# Substitutions in a minibinder designed against Cas2

The target was the CRISPR-associated endonuclease Cas2 from Staphylococcus devriesei.

Target sequence: SYRFMRVLLMFDLPVETKQQRRIYSKFRKRLIEDGFLMMQYSIYIKSVINKDAADLTIRRVNAFFT

Starting binder sequence: MRLLITYVIEYEGDKESERVLVKIKISEDEGETLEIEAKEVKSSKDLIEILRKVSDFLKEQGAKAKLPFMLGDELHVFDHDSLEEVEKFLKEQ

Modelled complex:
């Protein structure tokens, strides 16, 4: 057998204004471009090969989120 | 309210071997934030305790959110104020 890791994200962003909806869509697009798959609305998952890859993924996601 | 919850879960083959990291960040544009990081979360009890802190924070802010947790390969999603139901579900496993 082999070992791998999964990064699972859940997010909630406001979507009341046009700017907020634009931010939401951009964040979702960046997650998909980074290799995440949508499991459910606002819940995404990505398999990675090790802890270093997971850490890098988390750093990119945090940057996308800010 | 902006919420981001991140789990990093380690697997061997098809089985979850242990949770490695749970990281939760809740922020407002100019307001309060909650950041929780727990390494090597190994039990559902430890995870529920973390989610209770999130639930308490959301209640204090007057906000609502759905919270995920993984049980093996299964993703479960619950309302933040329904933790008692999650605890009951876990006892039955």
């Amino acid at each position: 057998s082999y070992r791998f890791m999964r990064v699972l994200l859940m997010f909630d962003l406001p979507v009341e204004t046009k700017q907020q909806r634009r931010i939401y869509s951009k964040f979702r697009k960046r997650l998909i471009e980074d290799g995440f798959l949508m499991m459910q609305y606002s819940i995404y998952i990505k398999s990675v090969i090790n802890k270093d890859a997971a850490d890098l993924t988390i750093r990119r996601v945090n940057a996308f989120f800010t | 309210m902006r919420l981001l919850i991140t789990y990093v879960i380690e697997y061997e083959g098809d089985k979850e071997s242990e949770r490695v990291l749970v990281k939760i960040k809740i922020s407002e544009d100019e307001g309060e934030t909650l950041e929780i990081e727990a390494k090597e979360v190994k039990s559902s009890k430890d995870l529920i305790e973390i989610l209770r802190k999130v639930s308490d924070f959301l209640k204090e802010q007057g906000a609502k959110a759905k919270l995920p947790f993984m049980l093996g390969d299964e993703l479960h999603v619950f309302d933040h104020d329904s933790l008692e139901e999650v605890e009951k579900f876990l006892k039955e496993q």

All structures and binding changes described here were computational predictions, not experimental observations.

## Step 1: Leu3Asp and Tyr11Asp

The prediction was that Leu3Asp and Tyr11Asp together greatly weakened binding relative to the starting design, the first reference. Both positions lay in the binder's first strand and had made backbone hydrogen bonds, Leu3 to target Asp12 and Tyr11 to target Phe4. Tyr11 had also rested against target Phe4 and Arg6. The variant could not be placed reliably on the target, and neither substitution could be blamed individually.

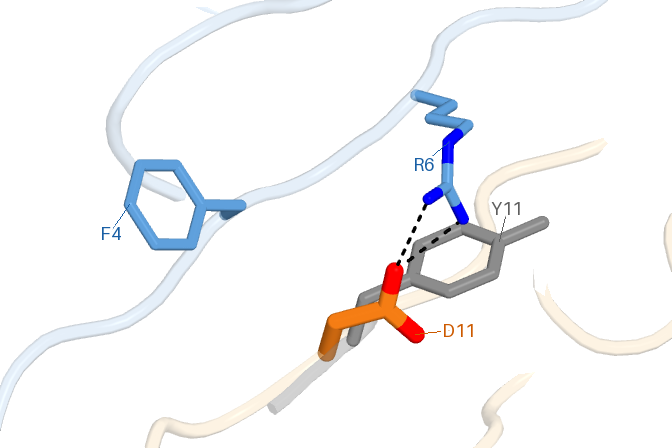
Tyr11Asp beside target Phe4 and Arg6, with the old side chain gray, the new one orange and target residues blue. These views use one predicted model apiece and draw its polar contacts as dashes; the description keeps to bonds found in a majority of the models.

## Step 2: Pro68Asn and Asp73Glu

The binder was altered by Pro68Asn and Asp73Glu. Its predicted grip was thereby loosened sharply. Pro68, in the fourth strand, had lain against target Leu8 and Met10, while the loop residue Asp73 had formed a salt bridge with target Arg6. No dependable complex emerged. A polar amide may have suited the nonpolar patch poorly, or the longer acid may have misplaced its charge.

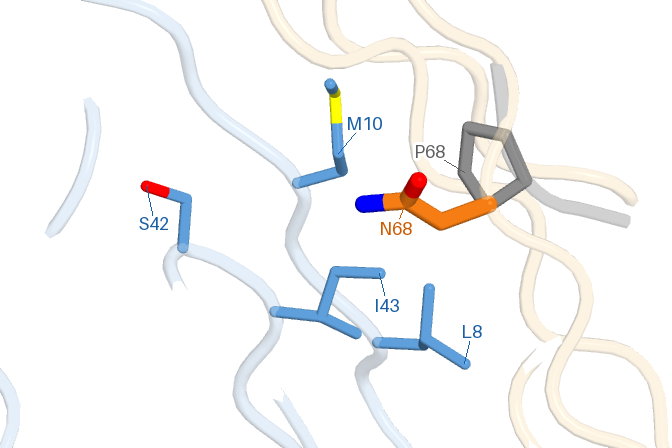
Pro68Asn, laid onto the earlier design's pose, with target Leu8, Met10, Ser42 and Ile43.

## Step 3: Tyr7Gly

There was reason to expect that Tyr7Gly made binding much weaker. Glycine kept this first-strand position's backbone hydrogen bond to target Leu8 but lost the side-chain contact with it. New contacts from binder Leu4 to target Asn62 and binder Val8 to target Ala54 did not compensate. Glycine probably left Leu8 less covered and the strand more flexible.

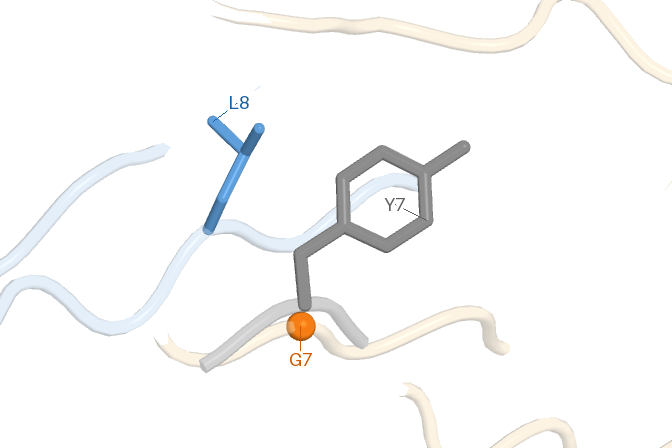
Tyr7Gly beside target Leu8.

## Step 4: Glu18Gln

Glu18Gln was predicted to strengthen binding, and the variant became the reference. Neither residue at this second-strand position touched the target consistently, and binder Val8 lost its contact with target Met5. The substitution removed a negative charge with little change in size, but the contacts did not explain the gain.

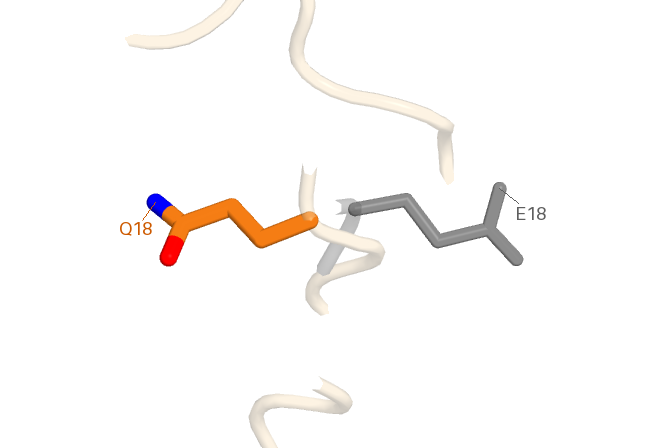
Glu18Gln, with no target residue close enough to be drawn.

## Step 5: Pro68Phe and Val77Ile

The binder received Pro68Phe and Val77Ile. Its modelled hold on the target was much reduced. In the reference, Pro68 had touched target Leu8, Met10 and Ile43, and Val77, in the fifth strand, had touched target Gln40 and Ile43. The variant's position was uncertain. Both replacements were nonpolar but larger, so crowding near Ile43 was a possible cause.

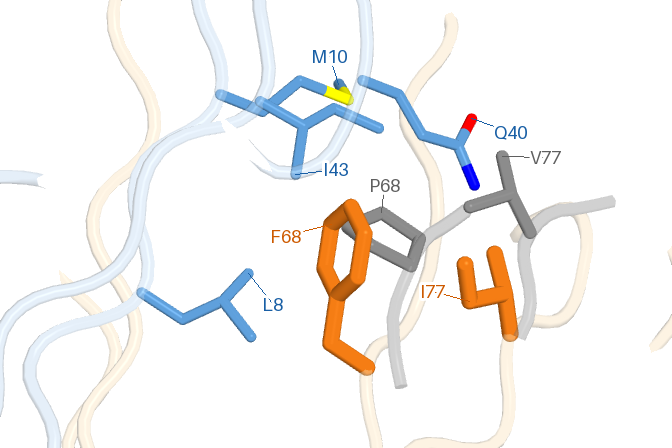
Pro68Phe and Val77Ile with target Leu8, Met10, Gln40 and Ile43.

## Step 6: Val77Asp

Binding was expected to be far weaker with Val77Asp. Where valine had fitted against target Gln40 and Ile43, aspartate only grazed them. A carboxylate is costly to withdraw from water and probably made a poor substitute for valine's methyl groups beside Ile43.

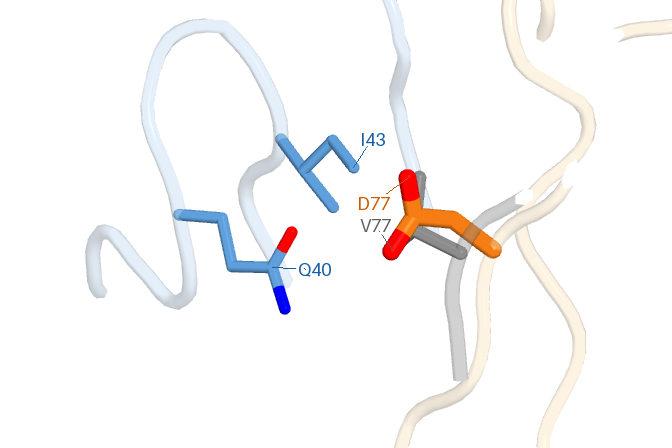
Val77Asp beside target Gln40 and Ile43.

## Step 7: Ile5Leu

The prediction was that Ile5Leu weakened binding substantially. The first-strand backbone hydrogen bond to target Met10 survived, but the side chain no longer met that residue, and neither did binder Ala65. Because the two amino acids are isomers, the result pointed to shape: isoleucine branches nearer the backbone, which favors strands and may have fitted Met10 better.

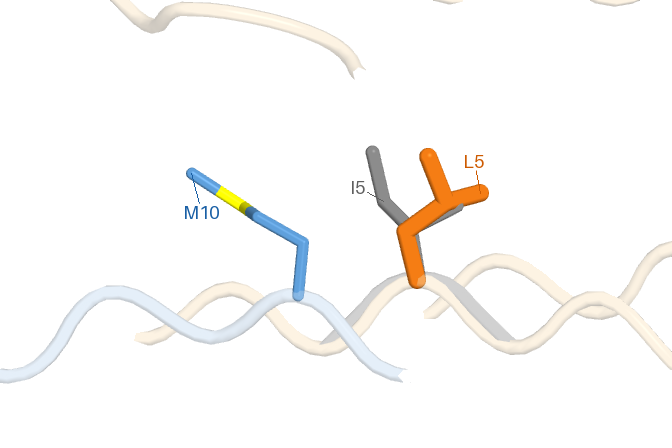
Ile5Leu beside target Met10.

## Step 8: Tyr7Gln and Val22Ile

The binder was altered by Tyr7Gln and Val22Ile. Its predicted grip stayed about the same, and the reference was retained. Gln7 preserved both the backbone hydrogen bond and the side-chain contact with target Leu8, while position 22, in the second strand, remained off the interface. Binder Gly72 lost a backbone hydrogen bond to target Arg6, and binder Leu75 lost contact with target Gln40 and Ile43. The contrast with glycine suggested that position 7 needed to reach Leu8 but need not be aromatic, although Val22Ile could have masked a cost.

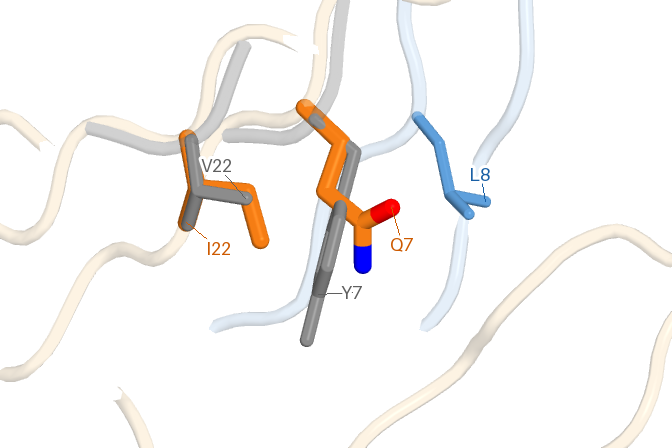
Tyr7Gln and Val22Ile, with target Leu8.

## Step 9: Leu3Asn

There was reason to expect that Leu3Asn made binding considerably weaker. Asparagine touched target Leu13 but lost the backbone hydrogen bond to target Asp12. Binder Ile5, Thr6 and Tyr7 also lost their side-chain contacts with target Met10, Leu9 and Leu8, respectively, although binder Lys66 reached Met10. Asparagine is a poor strand former and may have disturbed the pairing well beyond its own position.

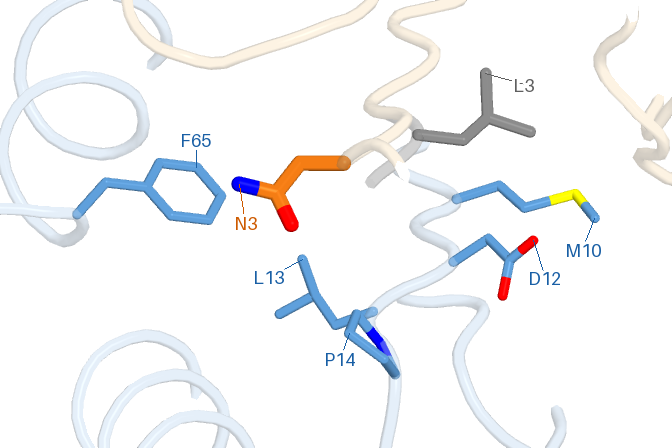
Leu3Asn with target Met10, Asp12, Leu13, Pro14 and Phe65.

## Step 10: Leu75Asp

Leu75Asp was predicted to weaken binding markedly. Leucine, in the fifth strand, had covered target Leu8, Met39, Gln40 and Ile43. Aspartate kept only Met39 and added a salt bridge to target Arg6. Other contacts shifted as well, with binder Tyr11 and Gly72 losing hydrogen bonds to Arg6 and binder Pro68 leaving target Met10. The new charge pair apparently could not repay these losses and the reduced nonpolar coverage.

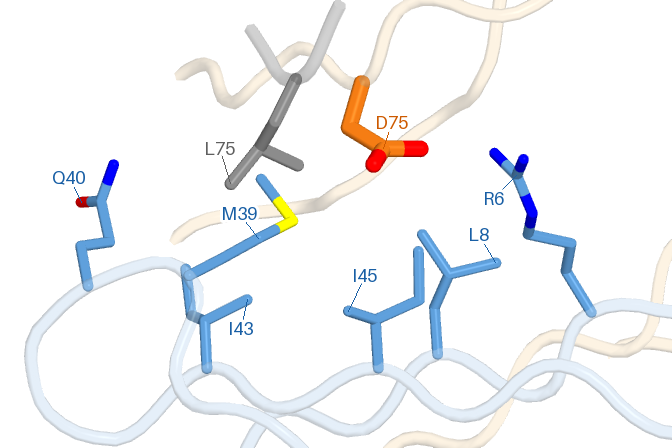
Leu75Asp with target Arg6, Leu8, Met39, Gln40, Ile43 and Ile45.

## Step 11: Leu21Lys and Glu28Asp

The binder received Leu21Lys and Glu28Asp. Its modelled grip was tightened greatly, and both substitutions were carried into the new reference. Neither second-strand position had a persistent target contact before or after. Elsewhere, binder Gln18 now rested against and hydrogen-bonded to target Tyr2, and binder Lys66 met target Met10. Binder Glu12 lost a salt bridge to target Arg3, and binder Leu75 left target Leu8. The benefit was presumably indirect and could not be assigned to either substitution alone.

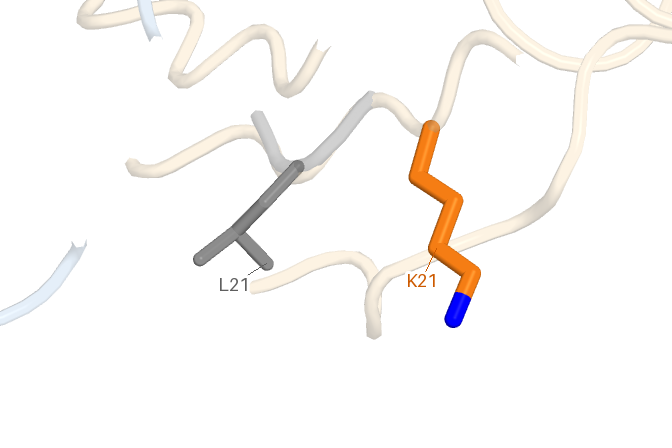
Leu21Lys, with the old binder laid onto the new pose and no target residue close enough to be drawn.

## Step 12: Leu3His and Ile9Glu

Binding was expected to be much weaker with Leu3His and Ile9Glu. Both first-strand positions kept their backbone hydrogen bonds, to target Asp12 and Arg6 respectively, but position 9 lost its contact with target Leu8. Binder Gln18 left target Tyr2 and binder Val77 left target Gln40, while binder Glu12 regained polar contacts with target Ser1 and Arg3. Placing a charge where isoleucine had covered Leu8 was a plausible cause, though histidine may have contributed.

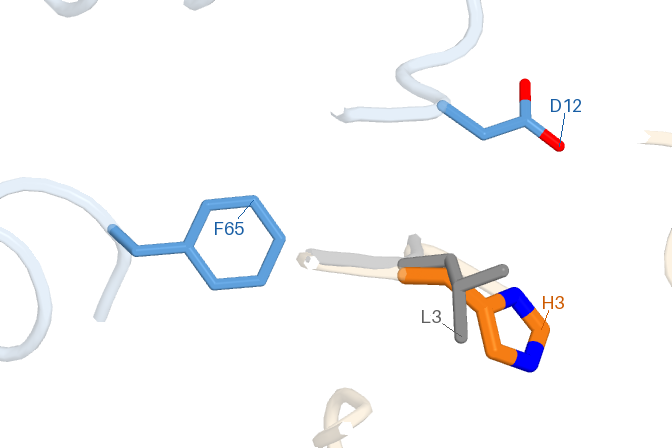
Leu3His with target Asp12 and Phe65.

## Step 13: Ala38Tyr

The prediction was that Ala38Tyr weakened binding, and the reference was kept. Alanine, in a loop, had made no lasting target contact, whereas tyrosine reached target Met5 and Lys51. Binder Leu75 regained target Leu8 as binder Ile9 lost it. The ring may have shifted the existing fit, but the contacts offered no clear explanation.

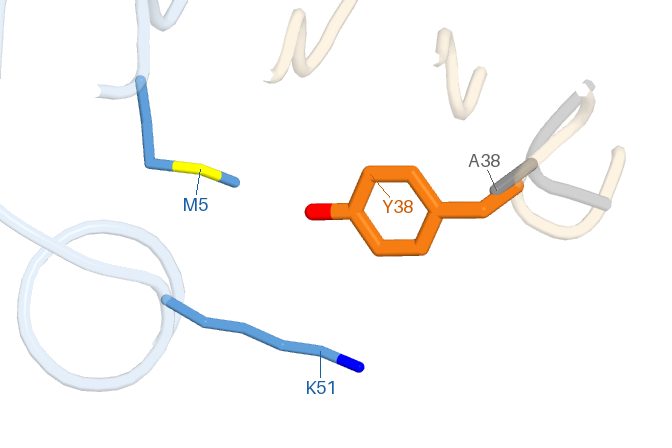
Ala38Tyr beside target Met5 and Lys51.

## Step 14: Leu3Arg and Ile5Leu

The binder was altered by Leu3Arg and Ile5Leu. Its predicted hold was loosened severely. The original residues had paired with the backbone of target Asp12 and Met10, with Ile5 also touching the Met10 side chain, but no reliable arrangement was found for the variant. Ile5Leu alone had been unfavorable in an earlier reference, so the effect of arginine remained unresolved.

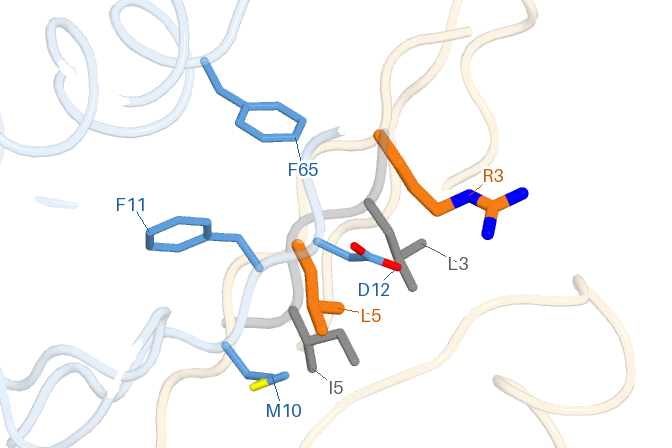
Ile5Leu and Leu3Arg, laid onto the earlier design's pose, with target Met10, Phe11, Asp12 and Phe65.

## Step 15: Asp73Thr

There was reason to expect that Asp73Thr made binding far weaker. The loop's salt bridge to target Arg6 disappeared, threonine found no stable partner on the target, and binder Leu75 lost target Ile43. This single substitution suggested that a well-placed negative charge at position 73 helped anchor the region.

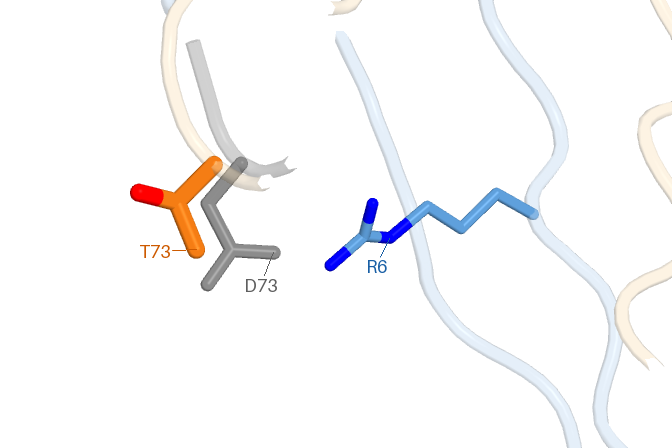
Asp73Thr beside target Arg6.

## Step 16: Val77Leu

Val77Leu was predicted to weaken binding greatly. Leucine kept the contact with target Ile43 but not with Gln40. Binder Ile9 also lost target Leu8, and binder Lys66 lost target Met10. Together with the aspartate and isoleucine variants, this suggested a site suited to a side chain both small and nonpolar.

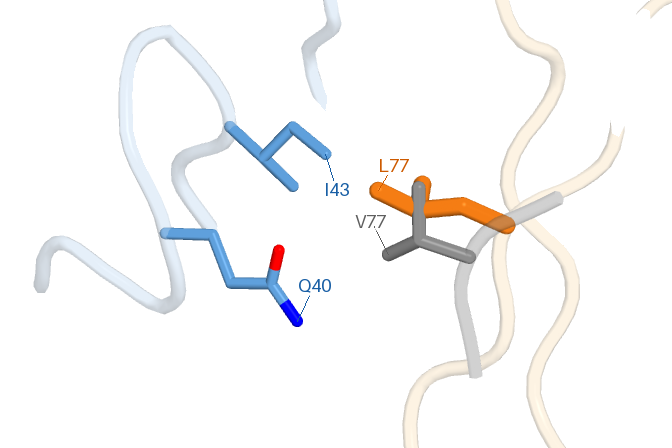
Val77Leu beside target Gln40 and Ile43.

## Step 17: Arg2Tyr and Leu75Met

The binder received Arg2Tyr and Leu75Met. Its modelled grip was loosened, and the pair was not adopted. Arg2, in the N-terminal loop, had touched target Leu13 and Phe65 and hydrogen-bonded to the Phe65 backbone. Tyrosine kept Leu13 but exchanged Phe65 for target Pro14 and Ile23. Met75 preserved leucine's contacts with target Met39, Gln40 and Ile43. Losing Phe65 was the more visible explanation, but the substitutions were not tested separately.

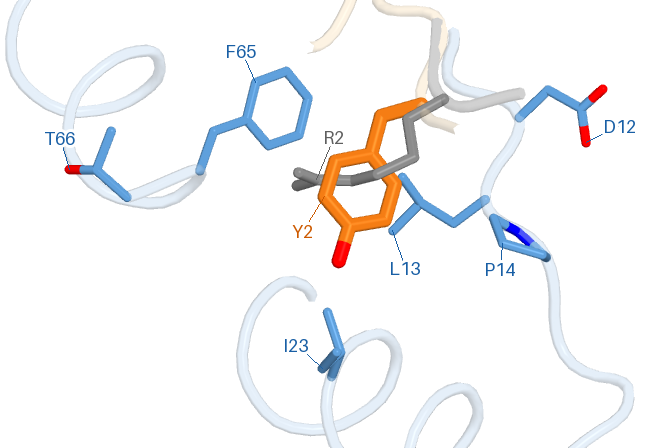
Arg2Tyr with target Asp12, Leu13, Pro14, Ile23, Phe65 and Thr66.

## Final design

The best design came from step 11 and carried Glu18Gln, Leu21Lys and Glu28Asp. It had a confidently modelled interface and was predicted to bind far better than the starting design.

Final binder sequence: MRLLITYVIEYEGDKESQRVKVKIKISDDEGETLEIEAKEVKSSKDLIEILRKVSDFLKEQGAKAKLPFMLGDELHVFDHDSLEEVEKFLKEQ

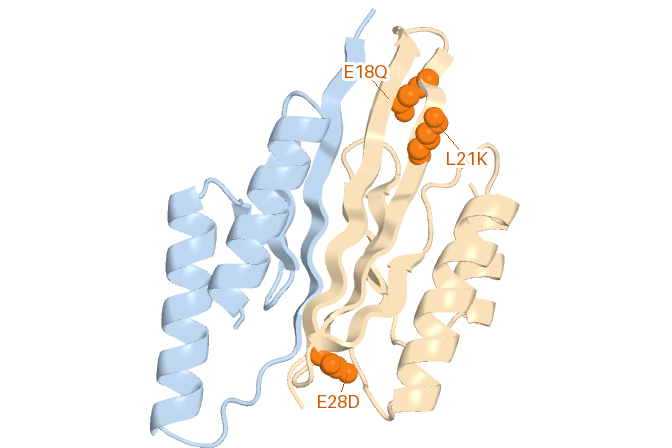
The final complex, with the target pale blue, the binder pale orange and side chains differing from the start as orange spheres.

## What the predictions favored

The interface rested on antiparallel strand pairing, in which binder positions 3, 5, 7, 9, 11 and 13 hydrogen-bonded to the backbone of target Asp12, Met10, Leu8, Arg6, Phe4 and Tyr2. Along this binder strand, the predictions favored leucine at 3, isoleucine at 5 against target Met10, and a side chain at 7 long enough to reach target Leu8. Ile9 and Tyr11 also appeared worth keeping, though each was changed only as part of a pair.

Beside the strand, the predictions favored compact binder residues at 68 and 77, a nonpolar one at 75 over target Met39 and Ile43, and aspartate at 73 facing target Arg6. Binder Arg2 and Gln18 added hydrogen bonds to target Phe65 and Tyr2 at opposite ends. The evidence for positions 2 and 68 again came only from paired substitutions.

The changes to avoid were poor strand formers in the first strand, acids over the nonpolar patch, and extra bulk at 38 or 77. Even conservative exchanges at the interface could be costly, whereas the predicted gains came from second-strand positions that had no consistent target contact when they were changed.